# Design review: a minibinder against a Clostridium MerR family regulator

A lone aspartate was the only acidic residue in a largely helical site otherwise rich in tyrosines, leucines and small polar side chains. The site belonged to the target, a MerR family transcriptional regulator from Clostridium.

Target sequence: MKTIYSIDDISKMTMLSTRTIRNYIKLGLLNGSKTNGYWQFTSDDISKFMNNDYVTQSLNTKRNSLIYDYILNDCKSINSVCSIYDYPVENNVEAKSLYNKILKKINSNEYNNLKFSYNYSNNMVRIILIGDPNEINELIMC

Starting minibinder, 91 residues: QDYEGFFKEAVEVNPEKAVRLLKEYVENGKLSPYLARLLIQIIRLLREGREEEALQIARAAYFAFDEDPAASGFLEYLINFLEERERRRRQ

Predicted structure:
Amino acid sequence: MKTIYSIDDISKMTMLSTRTIRNYIKLGLLNGSKTNGYWQFTSDDISKFMNNDYVTQSLNTKRNSLIYDYILNDCKSINSVCSIYDYPVENNVEAKSLYNKILKKINSNEYNNLKFSYNYSNNMVRIILIGDPNEINELIMC
Amino acid sequence: QDYEGFFKEAVEVNPEKAVRLLKEYVENGKLSPYLARLLIQIIRLLREGREEEALQIARAAYFAFDEDPAASGFLEYLINFLEERERRRRQ
Repeated sequence: MKTIYSIDDISKMTMLSTRTIRNYIKLGLLNGSKTNGYWQFTSDDISKFMNNDYVTQSLNTKRNSLIYDYILNDCKSINSVCSIYDYPVENNVEAKSLYNKILKKINSNEYNNLKFSYNYSNNMVRIILIGDPNEINELIMC
Repeated sequence: QDYEGFFKEAVEVNPEKAVRLLKEYVENGKLSPYLARLLIQIIRLLREGREEEALQIARAAYFAFDEDPAASGFLEYLINFLEERERRRRQ
């Protein structure tokens, strides 16, 4: 696995924009080192970031907004689904493997209006997918 | 848009008007229903004098909605408004 991570890496891992990641750095909530003009982060830096209570509250707010807005948005013009998948896993390596499989498929396909969220805690991976039912079934069933 | 006028009136004069405007924005697809819920909670906390809790919610929402420039701009203004109120009280 990587020992040094970039801002782009963290953005992909969290589904947060690079602007948000830079704002976390500015606020001292994500710490690392700047080498040759580029931010670099260790796995420990990311772990401290992801365990910060303020960061956790922000990520939970984002996840809650996805589900809540889906339920209350009654102007859906197409067939859609909001799905929550809970996968028990034994460790972080298994969790990352599952995440990477899904992310790879999302990045290699042109899914229209697909929304994706990932969370790992307490030996459980939670994946939220909102979008076209056929696309989501294809994504999950492989 | 006049965010300063909105929050001053919501907190100090007519919170019910502010809630109605937030609901109208949601109905017109201009505001996330969840963000509207958070904004209503912030207004209630501010009226109860619980400004630190309101500020925490606003800051968390700011980063949660950063991919929506209108929402994040609105939340940034709200945060500045709350921080300015705090400074005025200390003077």

All structures and binding effects described here came from computation, and none was measured. A script chose the replacements, and each candidate was made from the best design so far and compared with it.

## The aromatic residues of helices 3 and 4

The status of p.Tyr34Gly was a large fall in predicted affinity versus the starting design. In binder helix 3, Tyr34 had lain against target Thr61, Asn64, Ser65 and Tyr68, with a hydrogen bond to Asn64 and a backbone hydrogen bond to Asp69. With glycine, no reliable complex emerged, probably reflecting the loss of the ring and perhaps a less stable helix. Tyrosine stayed.

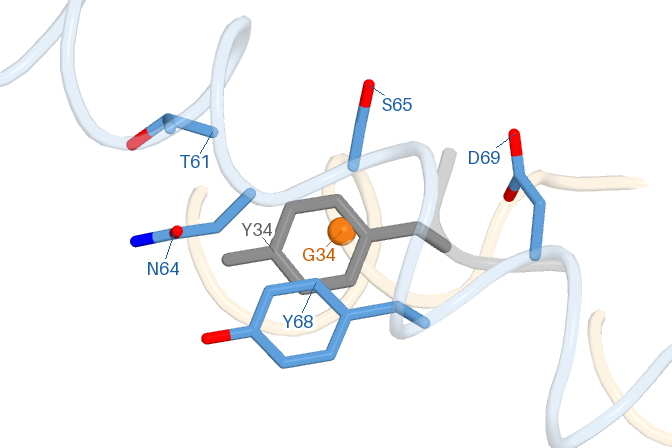
The p.Tyr34Gly site, with the old side chain in gray, the new residue in orange, and target Thr61, Asn64, Ser65, Tyr68 and Asp69 in blue. Each close-up shows one of several predicted models, with close polar atoms joined by dashes; some don't hold up in repeat predictions, and the text doesn't count them.

The replacement p.Phe63Tyr left the binder's modelled hold on the target tighter, and it was carried forward. In helix 4, the phenylalanine had touched target Tyr24 and Leu27. Tyrosine kept Tyr24, exchanged Leu27 for Thr20 and Tyr54, and made a backbone hydrogen bond to Thr20, while binder Asp66 stopped packing against that threonine. A ring with a polar tip plausibly suited this hydroxyl-rich patch.

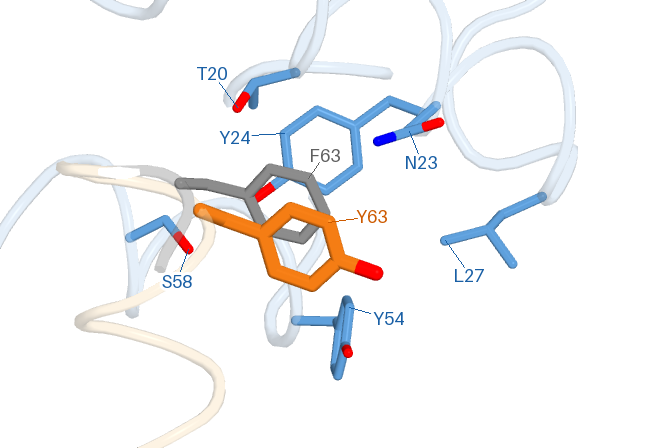
The replacement p.Phe63Tyr among target Thr20, Asn23, Tyr24, Leu27, Tyr54 and Ser58.

## Helix 4, its adjoining loop and helix 3

The model suggested that p.Arg59Asp enhanced recognition of the target, and this candidate became the best design so far. Binder Arg59, in helix 4, had rested against target Tyr54. Aspartate preserved that contact and added a hydrogen bond to the same residue. A carboxylate is a good acceptor for a tyrosine hydroxyl, which may explain the gain.

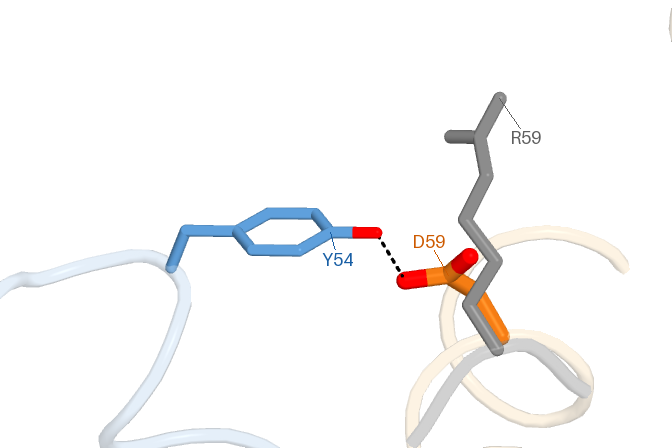
The replacement p.Arg59Asp beside target Tyr54.

When p.Tyr34Phe, p.Ala60Leu and p.Phe65Asp were introduced together, predicted binding declined steeply, and the set was dropped. Binder Tyr34 had spanned the target helix from Thr61 to Asp69, binder Ala60 had met target Gln57, and binder Phe65, in the loop after helix 4, had covered target Ser65. The candidate could not be placed with confidence, and the lost hydroxyl, added bulk and new charge could each have contributed.

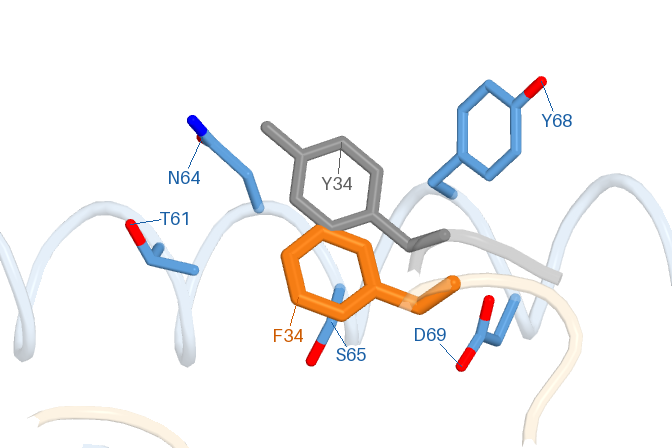
The replacement p.Tyr34Phe, laid onto the earlier design's pose, with target Thr61, Asn64, Ser65, Tyr68 and Asp69.

The effect of p.Phe65Gly on computed binding was strongly negative. Removing the ring that had leaned on target Ser65 left no dependable bound arrangement, so phenylalanine was retained. It may have both filled space at the interface and steadied a loop that glycine made too flexible.

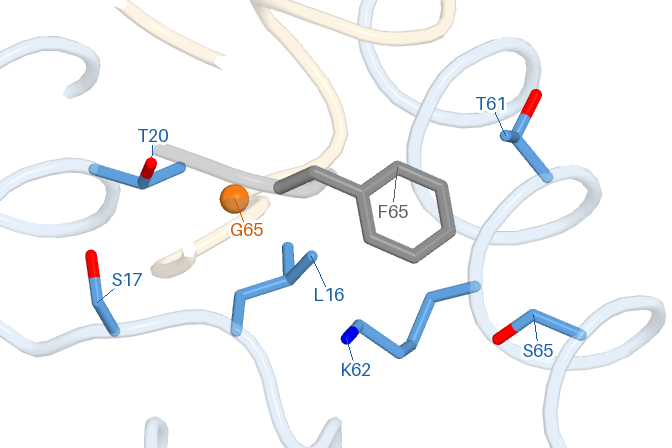
The replacement p.Phe65Gly, overlaid on the earlier design's pose, with target Leu16, Ser17, Thr20, Thr61, Lys62 and Ser65.

For p.Arg37Glu, p.Ala60Val and p.Phe65Leu together, predicted affinity was greatly diminished, and none was kept. The original binder residues had contacted target Tyr68, Gln57 and Ser65, respectively, whereas the new candidate had no convincing position on the target. A charge reversal in helix 3, a branched side chain in helix 4 and the loss of an aromatic ring were all possible causes.

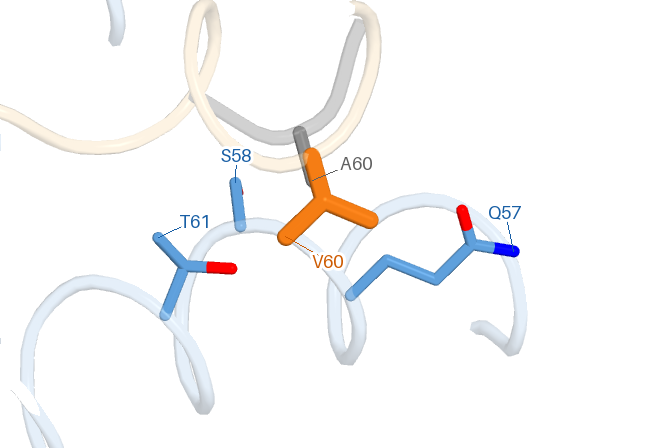
The replacement p.Ala60Val, set onto the earlier design's pose, near target Gln57, Ser58 and Thr61.

## Helix 3 and the interface loops

The replacement p.Ile43Val left the expected hold on the target about as it was, and it was not adopted. Neither side chain at this helix 3 position made lasting contact with the target, consistent with a small trim mattering little.

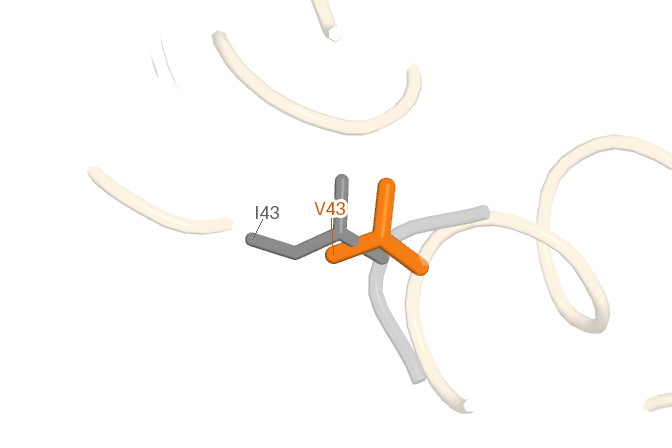
The replacement p.Ile43Val, with no target residue near enough to be drawn.

Modelling suggested that p.Ser32Asn severely hindered recognition, so serine remained in the loop before helix 3. Both residues hydrogen-bonded to target Asp69, but the neighbours suffered. Binder Pro33 lost its contact with Asp69, and binder Tyr34 lost both its packing against target Thr61 and its backbone hydrogen bond to Asp69. The longer asparagine may have kept its own bond by nudging the start of the helix away.

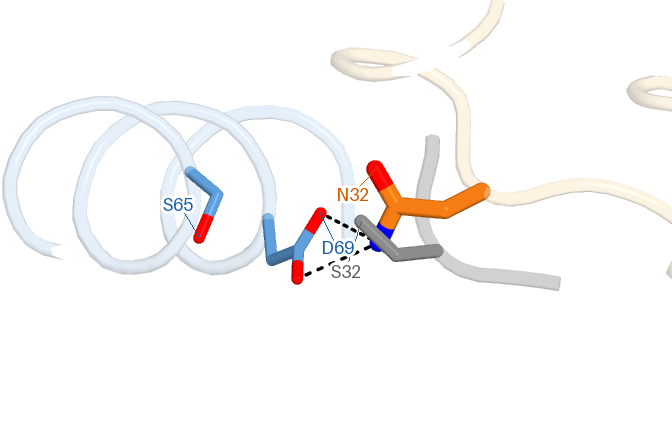
The replacement p.Ser32Asn beside target Ser65 and Asp69.

When p.Tyr34Ser was introduced into the best design so far, modelled binding declined sharply, and the candidate was set aside. The tyrosine's contacts with target Thr61, Asn64, Ser65, Tyr68 and Asp69 gave way to an uncertain placement of the whole binder. A hydroxyl on a short side chain apparently could not stand in for the broad ring.

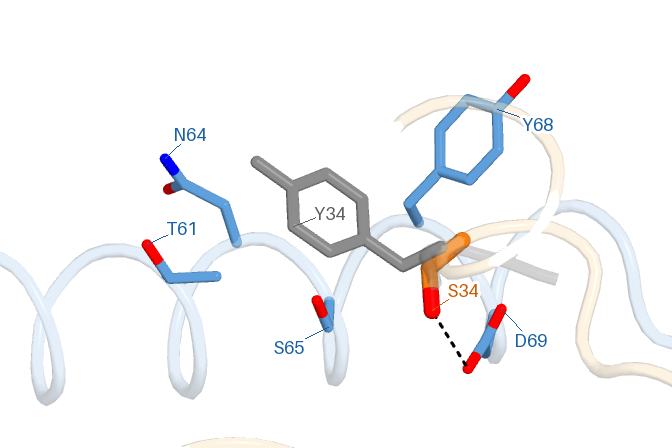
The replacement p.Tyr34Ser with target Thr61, Asn64, Ser65, Tyr68 and Asp69.

The predicted effect of p.Pro33Trp on binding was heavily negative, and proline stayed. At the start of binder helix 3, it had nestled against target Tyr68, Asp69 and Leu72. Tryptophan yielded no trustworthy complex, perhaps because the indole was too large or because proline's rigid backbone had helped to position its neighbours.

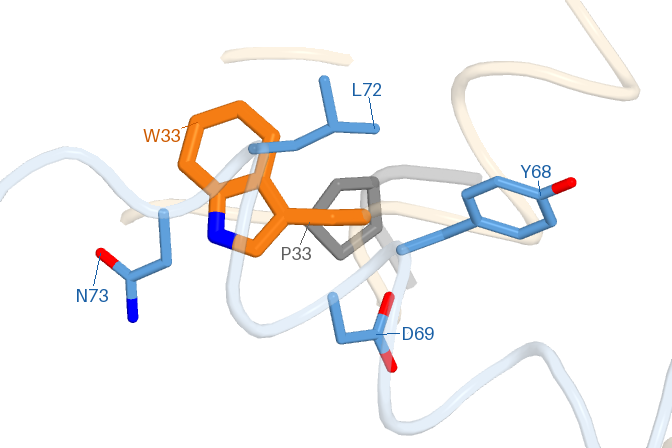
The replacement p.Pro33Trp near target Tyr68, Asp69, Leu72 and Asn73.

The status of p.Pro33Gly, p.Ala64Phe and p.Phe65Ile in combination was much lower computed affinity, and all were discarded. Binder Ala64 had sat against target Thr61 and Lys62, with a backbone hydrogen bond to the latter, so a phenyl ring there may have been crowded. However, the proline facing target Tyr68 and the ring facing target Ser65 were removed as well. No credible bound structure was obtained, and the causes could not be separated.

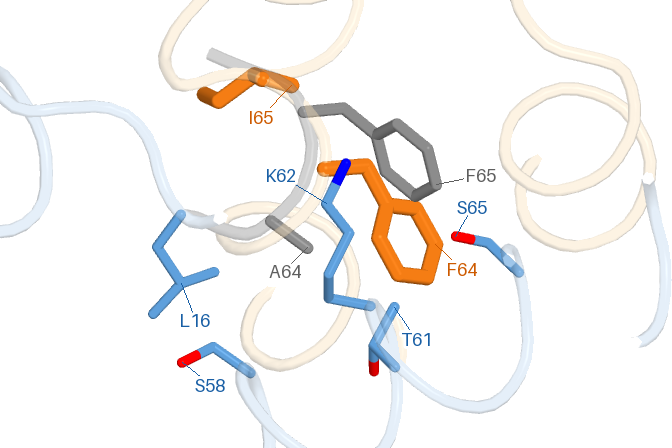
The replacements p.Ala64Phe and p.Phe65Ile, laid onto the earlier design's pose, with target Leu16, Ser58, Thr61, Lys62 and Ser65.

The replacement p.Glu67Arg left the predicted hold far looser and was not retained. In the loop after helix 4, the glutamate had touched target Ser17. Arginine kept that contact and hydrogen-bonded to target Ser11 and the backbone of Leu16, while binder Tyr62 gained a hydrogen bond to target Arg19. These added contacts did not explain the decline.

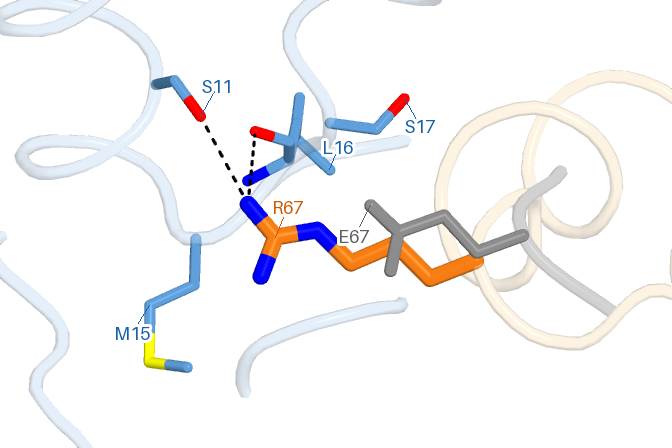
The replacement p.Glu67Arg with target Ser11, Met15, Leu16 and Ser17.

## Around target Gln57 and outside the contact surface

The model suggested that p.Lys17Arg, p.Gln56Arg and p.Asp68Asn together enhanced recognition, and all three were carried forward. Binder positions 17, in helix 2, and 68, in a loop, had no persistent target contact before or after. Position 56, in helix 4, only grazed target Gln57 with either side chain, and binder Pro33 lost its contact with target Leu72. The contacts did not account for the gain, and no single replacement could be credited.

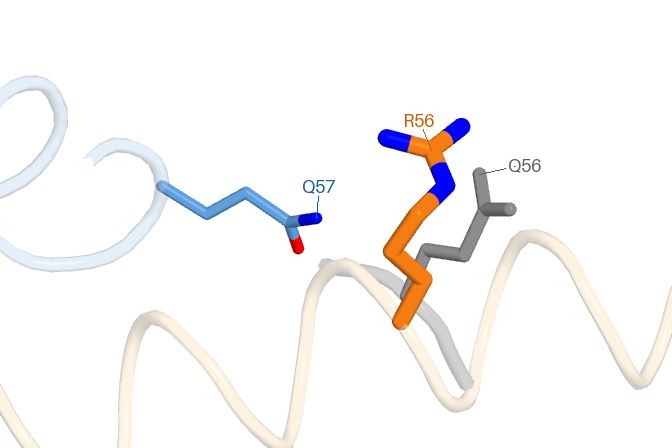
The replacement p.Gln56Arg near target Gln57.

When p.Ala60Leu was introduced alone, predicted binding declined greatly, so alanine was kept. It had touched only target Gln57, whereas leucine also reached Tyr54, Ser58 and Thr61. Binder Pro33 regained target Leu72, and binder Asp66 gained a backbone hydrogen bond to target Arg19. Against that, binder Tyr34 lost its hydrogen bond to target Asn64, and binder Arg37 and Tyr63 parted from target Tyr68 and Tyr54, respectively. The larger side chain may have acted as a wedge that shifted the wider interface.

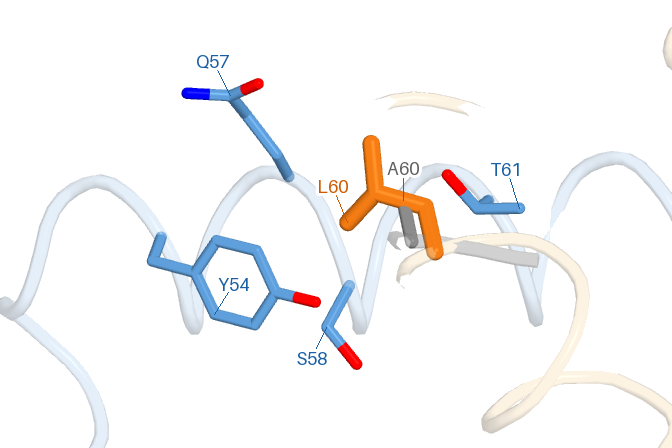
The replacement p.Ala60Leu among target Tyr54, Gln57, Ser58 and Thr61.

The effect of p.Phe81Leu on computed binding was roughly neutral, and the best design so far was unchanged. Neither residue at this helix 5 position engaged the target steadily, and the binder seemed to tolerate the smaller hydrophobic group.

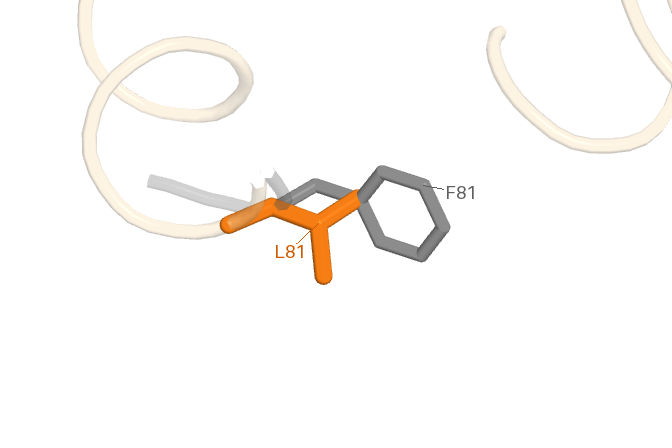
The replacement p.Phe81Leu, with no target residue within drawing distance.

With p.Phe7Met, predicted affinity was retained at about the same level, and the replacement was not taken up. This helix 1 position had no consistent contact with the target in either form, and flexible, nonpolar methionine presumably substituted adequately for the ring.

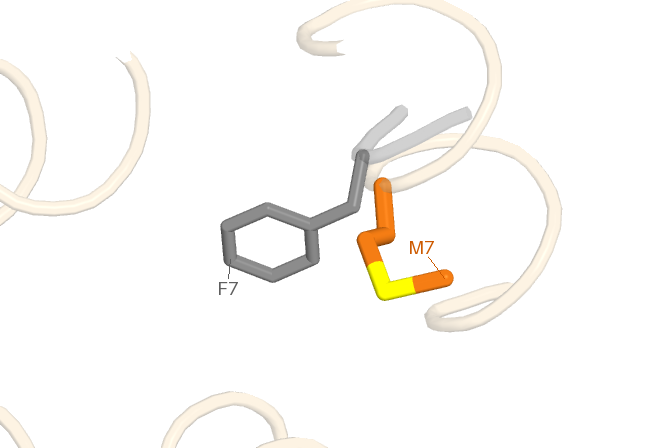
The replacement p.Phe7Met, with no target residue close enough to appear.

## The interface as a whole

The best design overall carried p.Lys17Arg, p.Gln56Arg, p.Arg59Asp, p.Phe63Tyr and p.Asp68Asn. Its predicted binding was far better than that of the starting design, and its interface was modelled with confidence.

Final sequence: QDYEGFFKEAVEVNPERAVRLLKEYVENGKLSPYLARLLIQIIRLLREGREEEALRIADAAYYAFDENPAASGFLEYLINFLEERERRRRQ

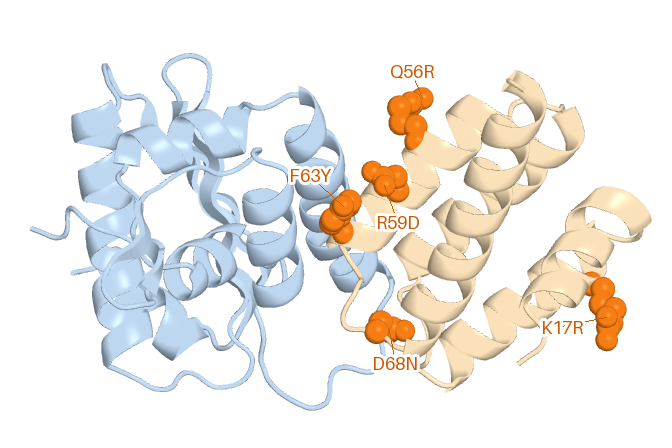
The whole final complex, with the target in pale blue, the binder in pale orange and the side chains that differ from the start as orange spheres.

Along the target helix from Thr61 to Asp69, the predictions favored a short hydrogen-bonding serine at binder position 32, a compact proline at 33, tyrosine at 34 and phenylalanine at 65. Around target Thr20, Tyr24 and Tyr54, they favored polar groups, with tyrosine at binder position 63 and aspartate at 59 each helping as a single replacement. Opposite target Gln57, they preferred a small alanine at binder position 60.

Binder Arg37 and Ala64 also made contacts but were changed only in combinations, and binder Asp66, which hydrogen-bonded to target Ser17 and Thr20, was never varied. Binder Arg17, Arg56 and Asn68 were supported only as a set.

The predictions disfavored stripping the rings from binder positions 34 and 65, adding bulk at 32, 33 or 60, and exchanging the glutamate at 67 for arginine. Extra local contacts did not guarantee better modelled binding, and preserving the fit of helices 3 and 4 together appeared to matter more.